A lone tryptophan, set in a helix beside a run of partly hydrophobic strands, marks the site addressed here on a BrnT family toxin from Alphaproteobacteria. The binder is a 116-residue nanobody, numbered sequentially rather than by an antibody scheme. All structures are predicted, and every outcome comes from comparing computed interfaces, not from measurement.

Target sequence: MSDFDPAKDAINCAKHGISLARWVDIDMQVTLKDKRRDYGEDRYRAYGYIDGLPYCLVFADRNGKVRPISLRRAHMKEIRRHVT

Starting nanobody: QLQLVESGGGLVQAGGSMRLSCAASGTDLIATFGWHRQAPGKQRELVAKIGIRRPSYDDSVKGRFTISRDNTKNTVYLQMNSLKVEDTAVYYCAARPILNLDKTYWGQGTQVTVSS

Predicted starting complex, target first:
Amino acid sequence: MSDFDPAKDAINCAKHGISLARWVDIDMQVTLKDKRRDYGEDRYRAYGYIDGLPYCLVFADRNGKVRPISLRRAHMKEIRRHVT
Amino acid sequence: QLQLVESGGGLVQAGGSMRLSCAASGTDLIATFGWHRQAPGKQRELVAKIGIRRPSYDDSVKGRFTISRDNTKNTVYLQMNSLKVEDTAVYYCAARPILNLDKTYWGQGTQVTVSS
Repeated sequence: MSDFDPAKDAINCAKHGISLARWVDIDMQVTLKDKRRDYGEDRYRAYGYIDGLPYCLVFADRNGKVRPISLRRAHMKEIRRHVT
Repeated sequence: QLQLVESGGGLVQAGGSMRLSCAASGTDLIATFGWHRQAPGKQRELVAKIGIRRPSYDDSVKGRFTISRDNTKNTVYLQMNSLKVEDTAVYYCAARPILNLDKTYWGQGTQVTVSS
């Protein structure tokens, strides 16, 4: 069974046209910490490639476990802005 | 905080097989992992890497080497088949925690020697 919320996956598919389950396929290039602390958990934004195309994954870290939140297509300039 | 220990290297004849292991311990164990190698007088080169699930390989080893991970043992493997003399090198395990991808942790390396 997946470790992420099935309702979140359905929303991600409807909104972004890709299953959240594809998060395991991302070749992460950079990870940025979300400094907002409204929810009592650390959140991160990772940019990377799935099948050579750029994507953005938002996830939370829960006691050393990754919980994917959303996965969307990204523009190349978003990745280039953060990769040296 | 992440420690890597390689094992499984040694002497093998050309055409043979060998499996390297990399045991990870400490913190930040959710990481991307890779195997690099360095032959005498050459620069260290990436051989194979594996993300959360998906592996990728240098062209020189595709079809012969397989990287895998066992998250229950926090261990990464490199299965090397059809070994060639030019595969002779010190093999290093590397890890980059997904929460800090600009930090690379290295093992001490294991020698692989392929004789003709």

Each step modifies the best design so far, called the reference, and is judged against it. Replacements are always in the binder.

## Step 1: CDR2 and CDR3

Ile52Leu, Arg54Lys, Ile98Val and Asp102Lys are combined. Ile52 rests on target Trp23 and Val24, Arg54 forms salt bridges with target Asp25 and Asp51, Ile98 meets target Met28, Thr31 and Phe59, and Asp102 has no steady partner. Predicted binding is reduced. The variant cannot be placed reliably, so the cost of these conservative changes remains unexplained.

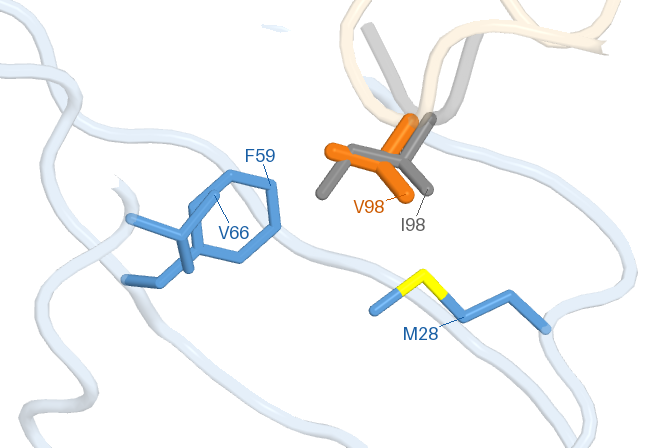
Ile98Val with target Met28, Phe59 and Val66, showing the old side chain in gray, the new in orange and the target in blue. Here and below, any dashes link polar atoms that lie close in one sampled model; the text follows the consensus of the predictions, so the two can differ.

## Step 2: Position 97

Pro97Ala alters a CDR3 residue with no lasting target contact. It is predicted to be beneficial and enters the reference. Alanine also stays clear of the target, but binder Leu29 gains target Gly64 and Lys65, while binder Lys49 and Leu99 lose target Asp27 and Asp61, respectively. Removing proline's backbone constraint may let the loops settle differently.

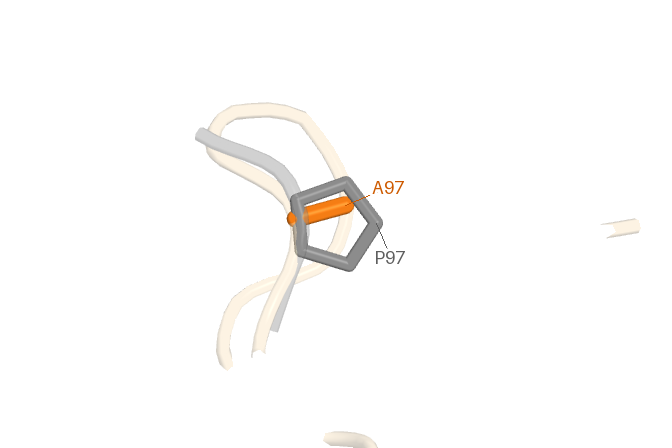
Pro97Ala, with no target residue near enough to draw.

## Step 3: Position 53

Arg53Asn replaces a CDR2 residue lying against target Val24. Computed binding goes down. Asparagine keeps that packing and adds a backbone hydrogen bond to the same valine, so the contacts do not explain the decline. Losing positive charge near target Asp25 is one possibility.

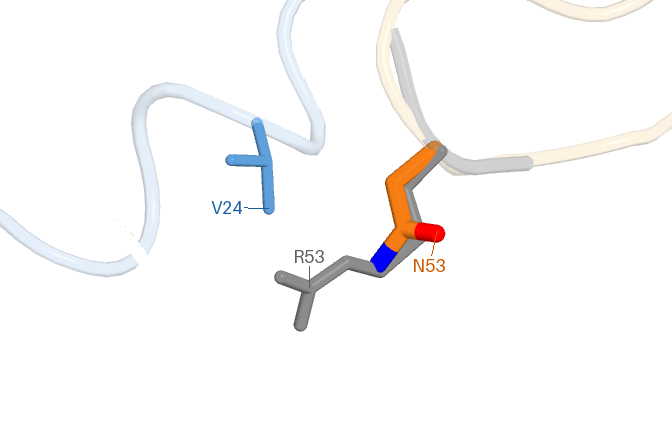
Arg53Asn beside target Val24.

## Step 4: All three loops

Asp28Ser, Arg54Gln, Arg96Lys and Leu101Pro come together. Asp28 touches target Gly64, Arg54 holds its salt bridges, Arg96 grazes target Met28, and Leu101 covers target Met28, Gln29 and Val30. The variant is inferior by the score. Ser28 and Lys96 lack steady contacts, Gln54 only brushes target Asp25, and Pro101 leaves target Met28. This general thinning of the interface probably explains the result.

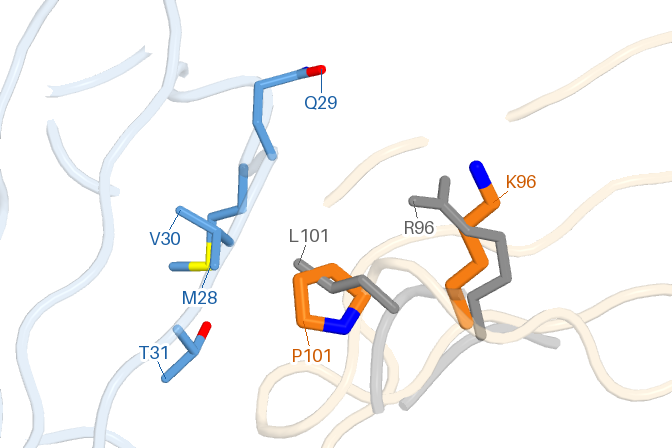
Leu101Pro and Arg96Lys with target Met28 through Thr31.

## Step 5: CDR1 and CDR3

The replacements are Asp28Leu, Ile98Tyr, Leu99Ile and Leu101Thr. Asp28 adjoins target Gly64, while the CDR3 residues together cover target Met28 through Thr31, Tyr44 and Phe59. Predicted binding is greatly reduced, and no dependable arrangement emerges. Tyrosine may crowd the site and threonine may offer too little nonpolar surface, but neither effect is isolated.

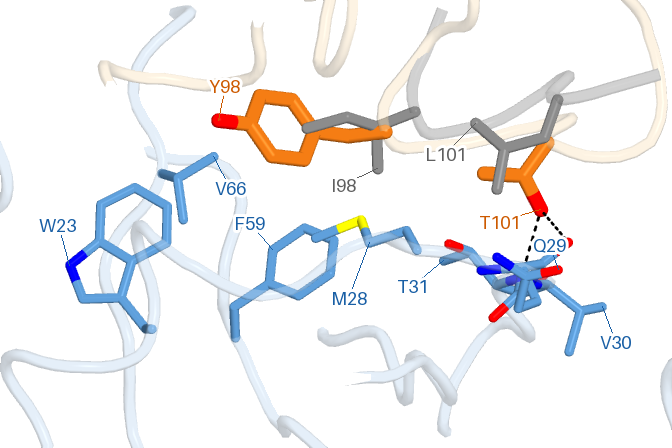
Ile98Tyr and Leu101Thr with target residues including Met28, Val30 and Phe59.

## Step 6: Positions 29 and 32

Leu29Phe is paired with Thr32Ser in CDR1. Leu29 touches target Asp61, Gly64, Lys65 and Val66, whereas Thr32 has no regular partner. Computed binding goes up, and both are retained. Phe29 contacts only target Gly64 and Val66, and Ser32 remains unengaged, but binder Ile98 gains target Val66 and binder Leu99 regains target Asp61. The pair may help by seating CDR3 better.

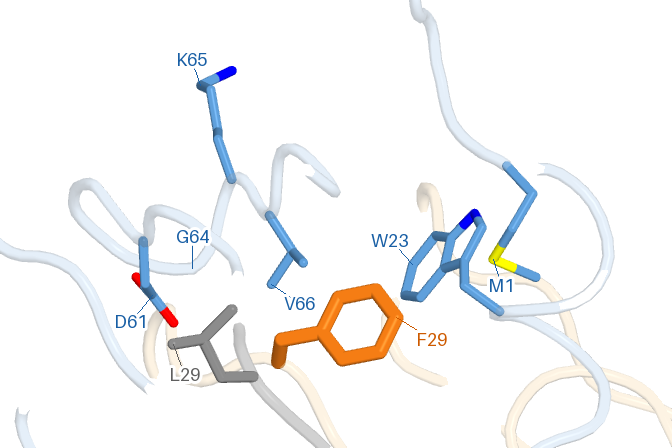
Leu29Phe with target residues including Trp23, Gly64 and Val66.

## Step 7: CDR1 and CDR2

Asp28Asn and Phe29Met alter residues at target Gly64 and Val66, while Ile52Asn and Arg54Gly alter those at target Trp23 through Asp25 and Asp51. The variant is expected to be a much weaker binder. Its placement is uncertain, though lost hydrophobic packing and a more flexible CDR2 are plausible causes.

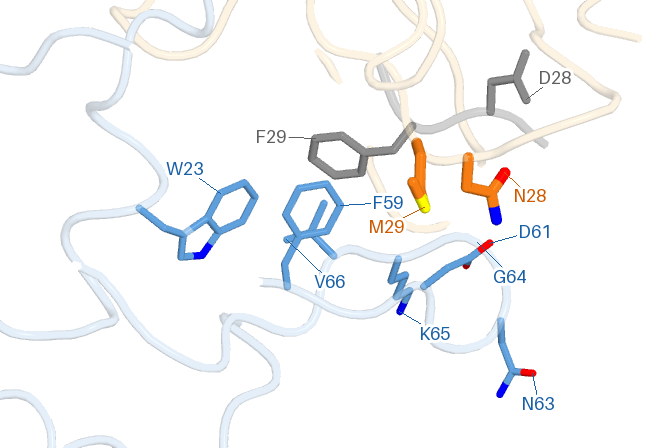
Phe29Met and Asp28Asn with target residues including Asn63, Gly64 and Val66.

## Step 8: Positions 29 and 101

Phe29Tyr adds a hydroxyl to the ring on target Gly64 and Val66, and Leu101Ile reshapes the side chain along target Met28 through Val30. The pair is predicted to be deleterious. Tyr29 keeps its partners, but Ile101 loses target Gln29. Either that loss or the cost of desolvating the hydroxyl could be responsible.

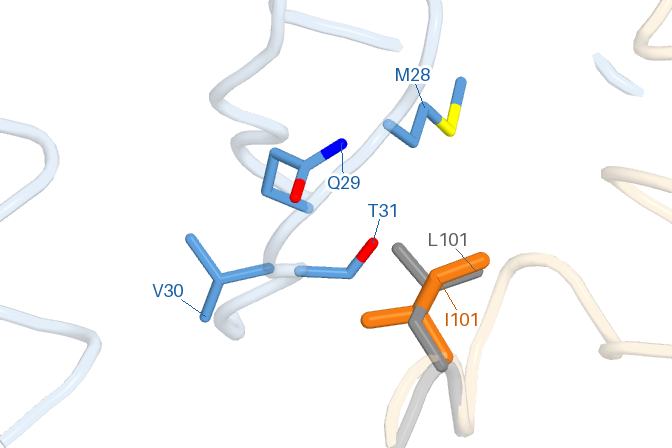
Leu101Ile along target Met28 through Thr31.

## Step 9: Positions 27, 29, 54 and 101

Thr27Ser, Phe29Gly, Arg54Tyr and Leu101Pro are introduced. The original CDR1 residues meet target Asn63, Gly64 and Val66, Arg54 pairs with the target aspartates, and Leu101 follows the target's Met28 strand. Computed binding goes down sharply, leaving no trustworthy pose. Glycine removes a packing surface and proline restricts the backbone, so both may contribute.

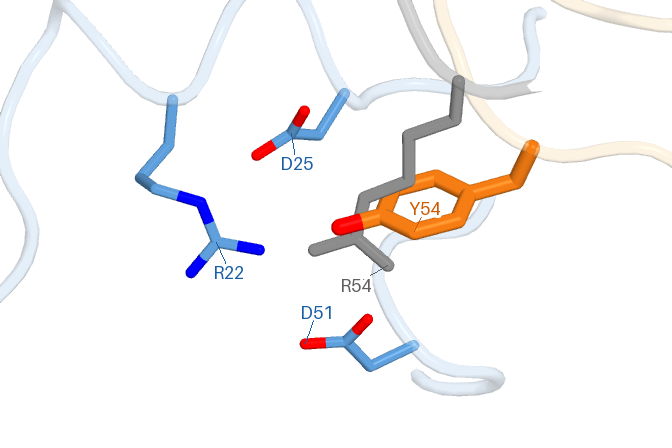
Arg54Tyr with target Arg22, Asp25 and Asp51.

## Step 10: Positions 27, 28, 54 and 101

Thr27Gln, Asp28Val, Arg54Leu and Leu101Phe are introduced. Thr27 and Asp28 skim the target loop around Gly64, Arg54 makes its salt bridges close to the like charge of target Arg22, and Leu101 spans target Met28 through Val30. The variant is superior by the score and becomes the reference.

Gln27 now lies against target Asn63 and forms a backbone hydrogen bond with target Gly64, which Val28 only grazes. Leu54 rests on target Asp25, Phe101 covers target Met28 and Gln29, and binder Ala31 also reaches that methionine. Better packing and relief of repulsion may outweigh the lost salt bridges, although no single replacement can be credited.

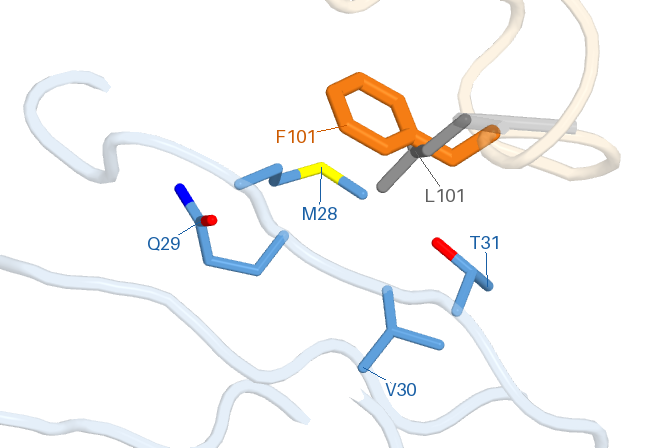
Leu101Phe along target Met28 through Thr31.

## Step 11: Position 28

Val28Ile enlarges a side chain in marginal contact with target Gly64. It is predicted to be neutral, so valine stays. Isoleucine touches just as lightly, suggesting that the extra carbon finds nothing to fill.

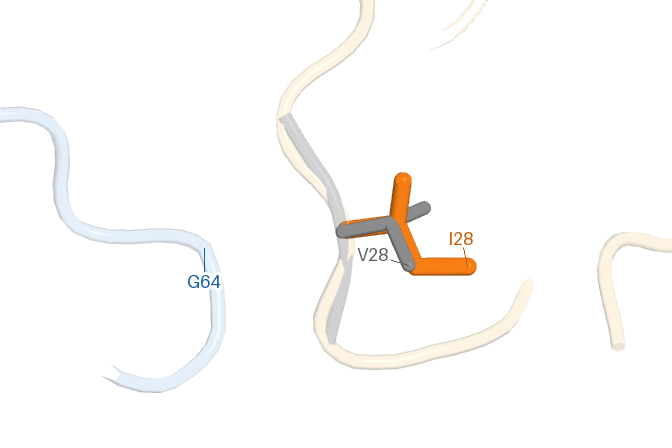
Val28Ile beside target Gly64.

## Step 12: Positions 98 and 101

Ile98Thr and Phe101Asn affect residues that together cover target Met28, Gln29, Phe59 and Val66, with a backbone hydrogen bond from Ile98 to target Thr31. They are predicted to be strongly deleterious. The binder shifts, Thr98 scarcely reaches target Thr31, and Asn101 has no stable partner. Small polar groups appear poorly suited to this largely hydrophobic surface.

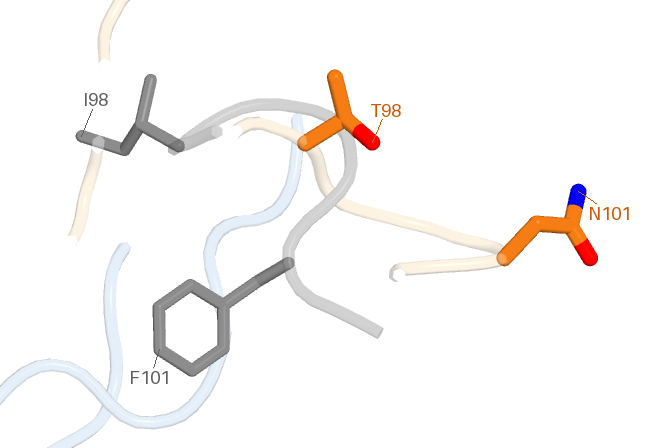
Ile98Thr and Phe101Asn, with the old binder overlaid on the new pose and no target residue near enough to draw.

## Step 13: Position 53 and CDR3

Arg53Asn accompanies Arg96Leu, Ile98Tyr and Phe101Tyr. Arg53 now has a backbone hydrogen bond to target Val24 and a salt bridge to target Asp25, Arg96 brushes target Gln29, and Ile98 and Phe101 share target Met28. Predicted binding is markedly reduced. Without a credible pose the cause is uncertain, though Arg53Asn was already unfavorable alone.

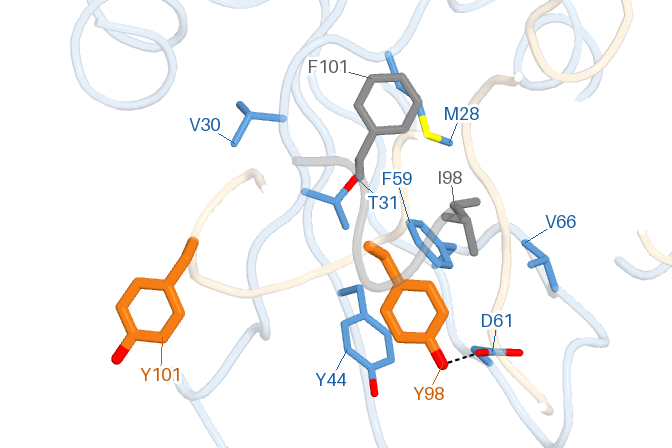
Ile98Tyr and Phe101Tyr with target residues including Met28, Tyr44 and Phe59.

## Step 14: Positions 52 and 101

Ile52Tyr changes the residue on target Trp23 and Val24, and Phe101Val the one on target Met28 and Gln29. The result is far inferior by the score. Tyr52 loses the tryptophan, and Val101 trades the methionine for target Val30. Binder Gln27 and Arg53 also lose their backbone hydrogen bonds, suggesting that a poor fit spreads across the interface.

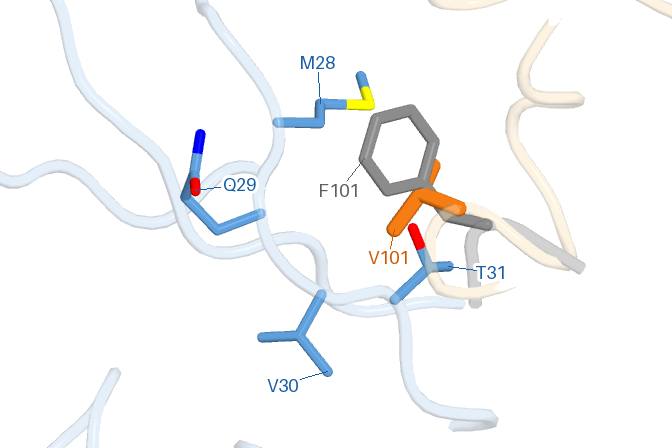
Phe101Val along target Met28 through Thr31.

## Step 15: Positions 27, 28, 98 and 101

Gln27Thr and Val28Ser alter residues at target Asn63 and Gly64, while Ile98Leu and Phe101Leu alter those around target Met28. Predicted binding is essentially unchanged, and the reference stands. The earlier contacts persist, Leu101 adds target Val30, and binder Phe29 reaches target Trp23. The leucines apparently preserve enough hydrophobic coverage.

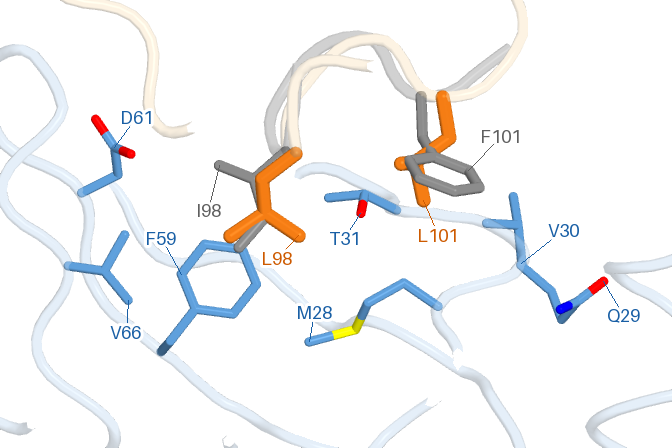
Ile98Leu and Phe101Leu with target residues including Met28, Phe59 and Val66.

## Step 16: Position 29 and CDR3

Phe29Ser joins Ile98Trp, Leu99Asn and Phe101Tyr. Phe29 sits on target Gly64 and Val66, Leu99 on target Tyr44, Phe59 and Asp61, and the other two around target Met28. A much weaker binder is expected. Trp98 adds target Trp23 and Leu57, and Tyr101 hydrogen-bonds to the target Met28 backbone. However, Ser29 keeps only target Gly64, Asn99 keeps only target Tyr44, and binder Gln27 and Arg53 lose their backbone bonds. The local gains seem unable to offset these losses.

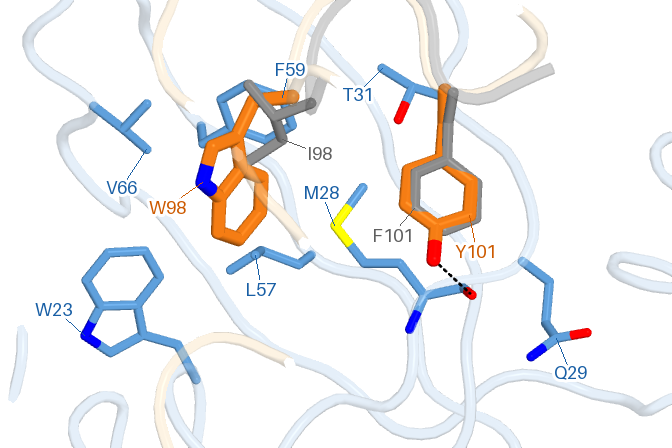
Ile98Trp and Phe101Tyr with target residues including Trp23, Met28 and Leu57.

## Step 17: Positions 53 and 101

Arg53His replaces the partner of target Val24 and Asp25, and Phe101Tyr that of target Met28 and Gln29. Computed binding goes down. His53 exchanges the salt bridge for a hydrogen bond and loses its backbone bond. Tyr101 bonds to the backbone of target Met28, which binder Ala31 no longer touches. Looser CDR2 anchoring is a plausible cause, but the two effects cannot be separated.

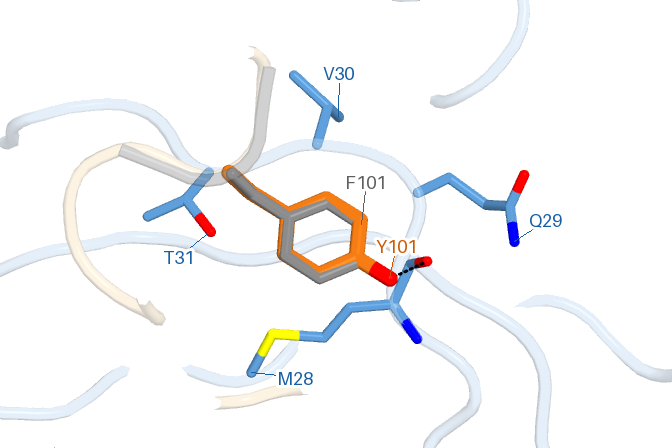
Phe101Tyr along target Met28 through Thr31.

## The resulting design

The best design is that of step 10, with predicted binding greatly improved over the start. It carries Thr27Gln, Asp28Val, Leu29Phe, Thr32Ser, Arg54Leu, Pro97Ala and Leu101Phe.

Final nanobody: QLQLVESGGGLVQAGGSMRLSCAASGQVFIASFGWHRQAPGKQRELVAKIGIRLPSYDDSVKGRFTISRDNTKNTVYLQMNSLKVEDTAVYYCAARAILNFDKTYWGQGTQVTVSS

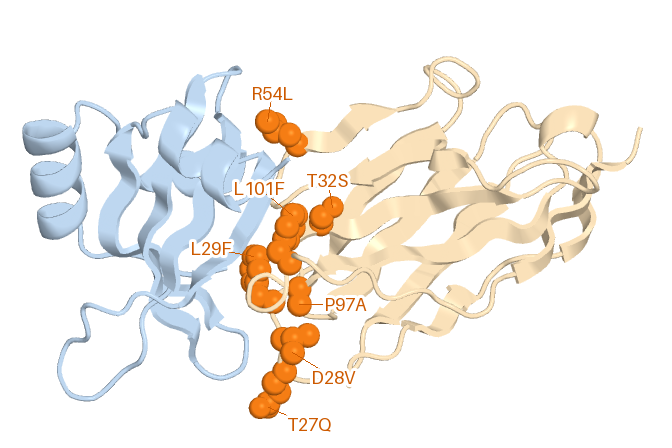
The final complex, with the target pale blue, the binder pale orange and side chains that differ from the start as orange spheres.

The predictions favor a hydrophobic CDR3 over target Met28, Tyr44 and Phe59: isoleucine or leucine at binder position 98, leucine at 99, and phenylalanine or leucine at 101, preceded by alanine rather than proline at 97. In CDR2 they favor Ile52 against target Trp23 and Arg53 beside target Val24 and Asp25, while position 54 can forgo its charge as leucine. In CDR1 they favor Phe29 on target Val66 and a backbone bond to target Gly64 from glutamine or threonine at 27, with binder position 28 relatively permissive.

The changes to avoid, judged mostly from combined replacements, are small polar residues at the hydrophobic positions, large aromatics at 52 or 98, proline at 101 and loss of Arg53. Added contacts at one position do not ensure better predicted binding when the other loops lose theirs.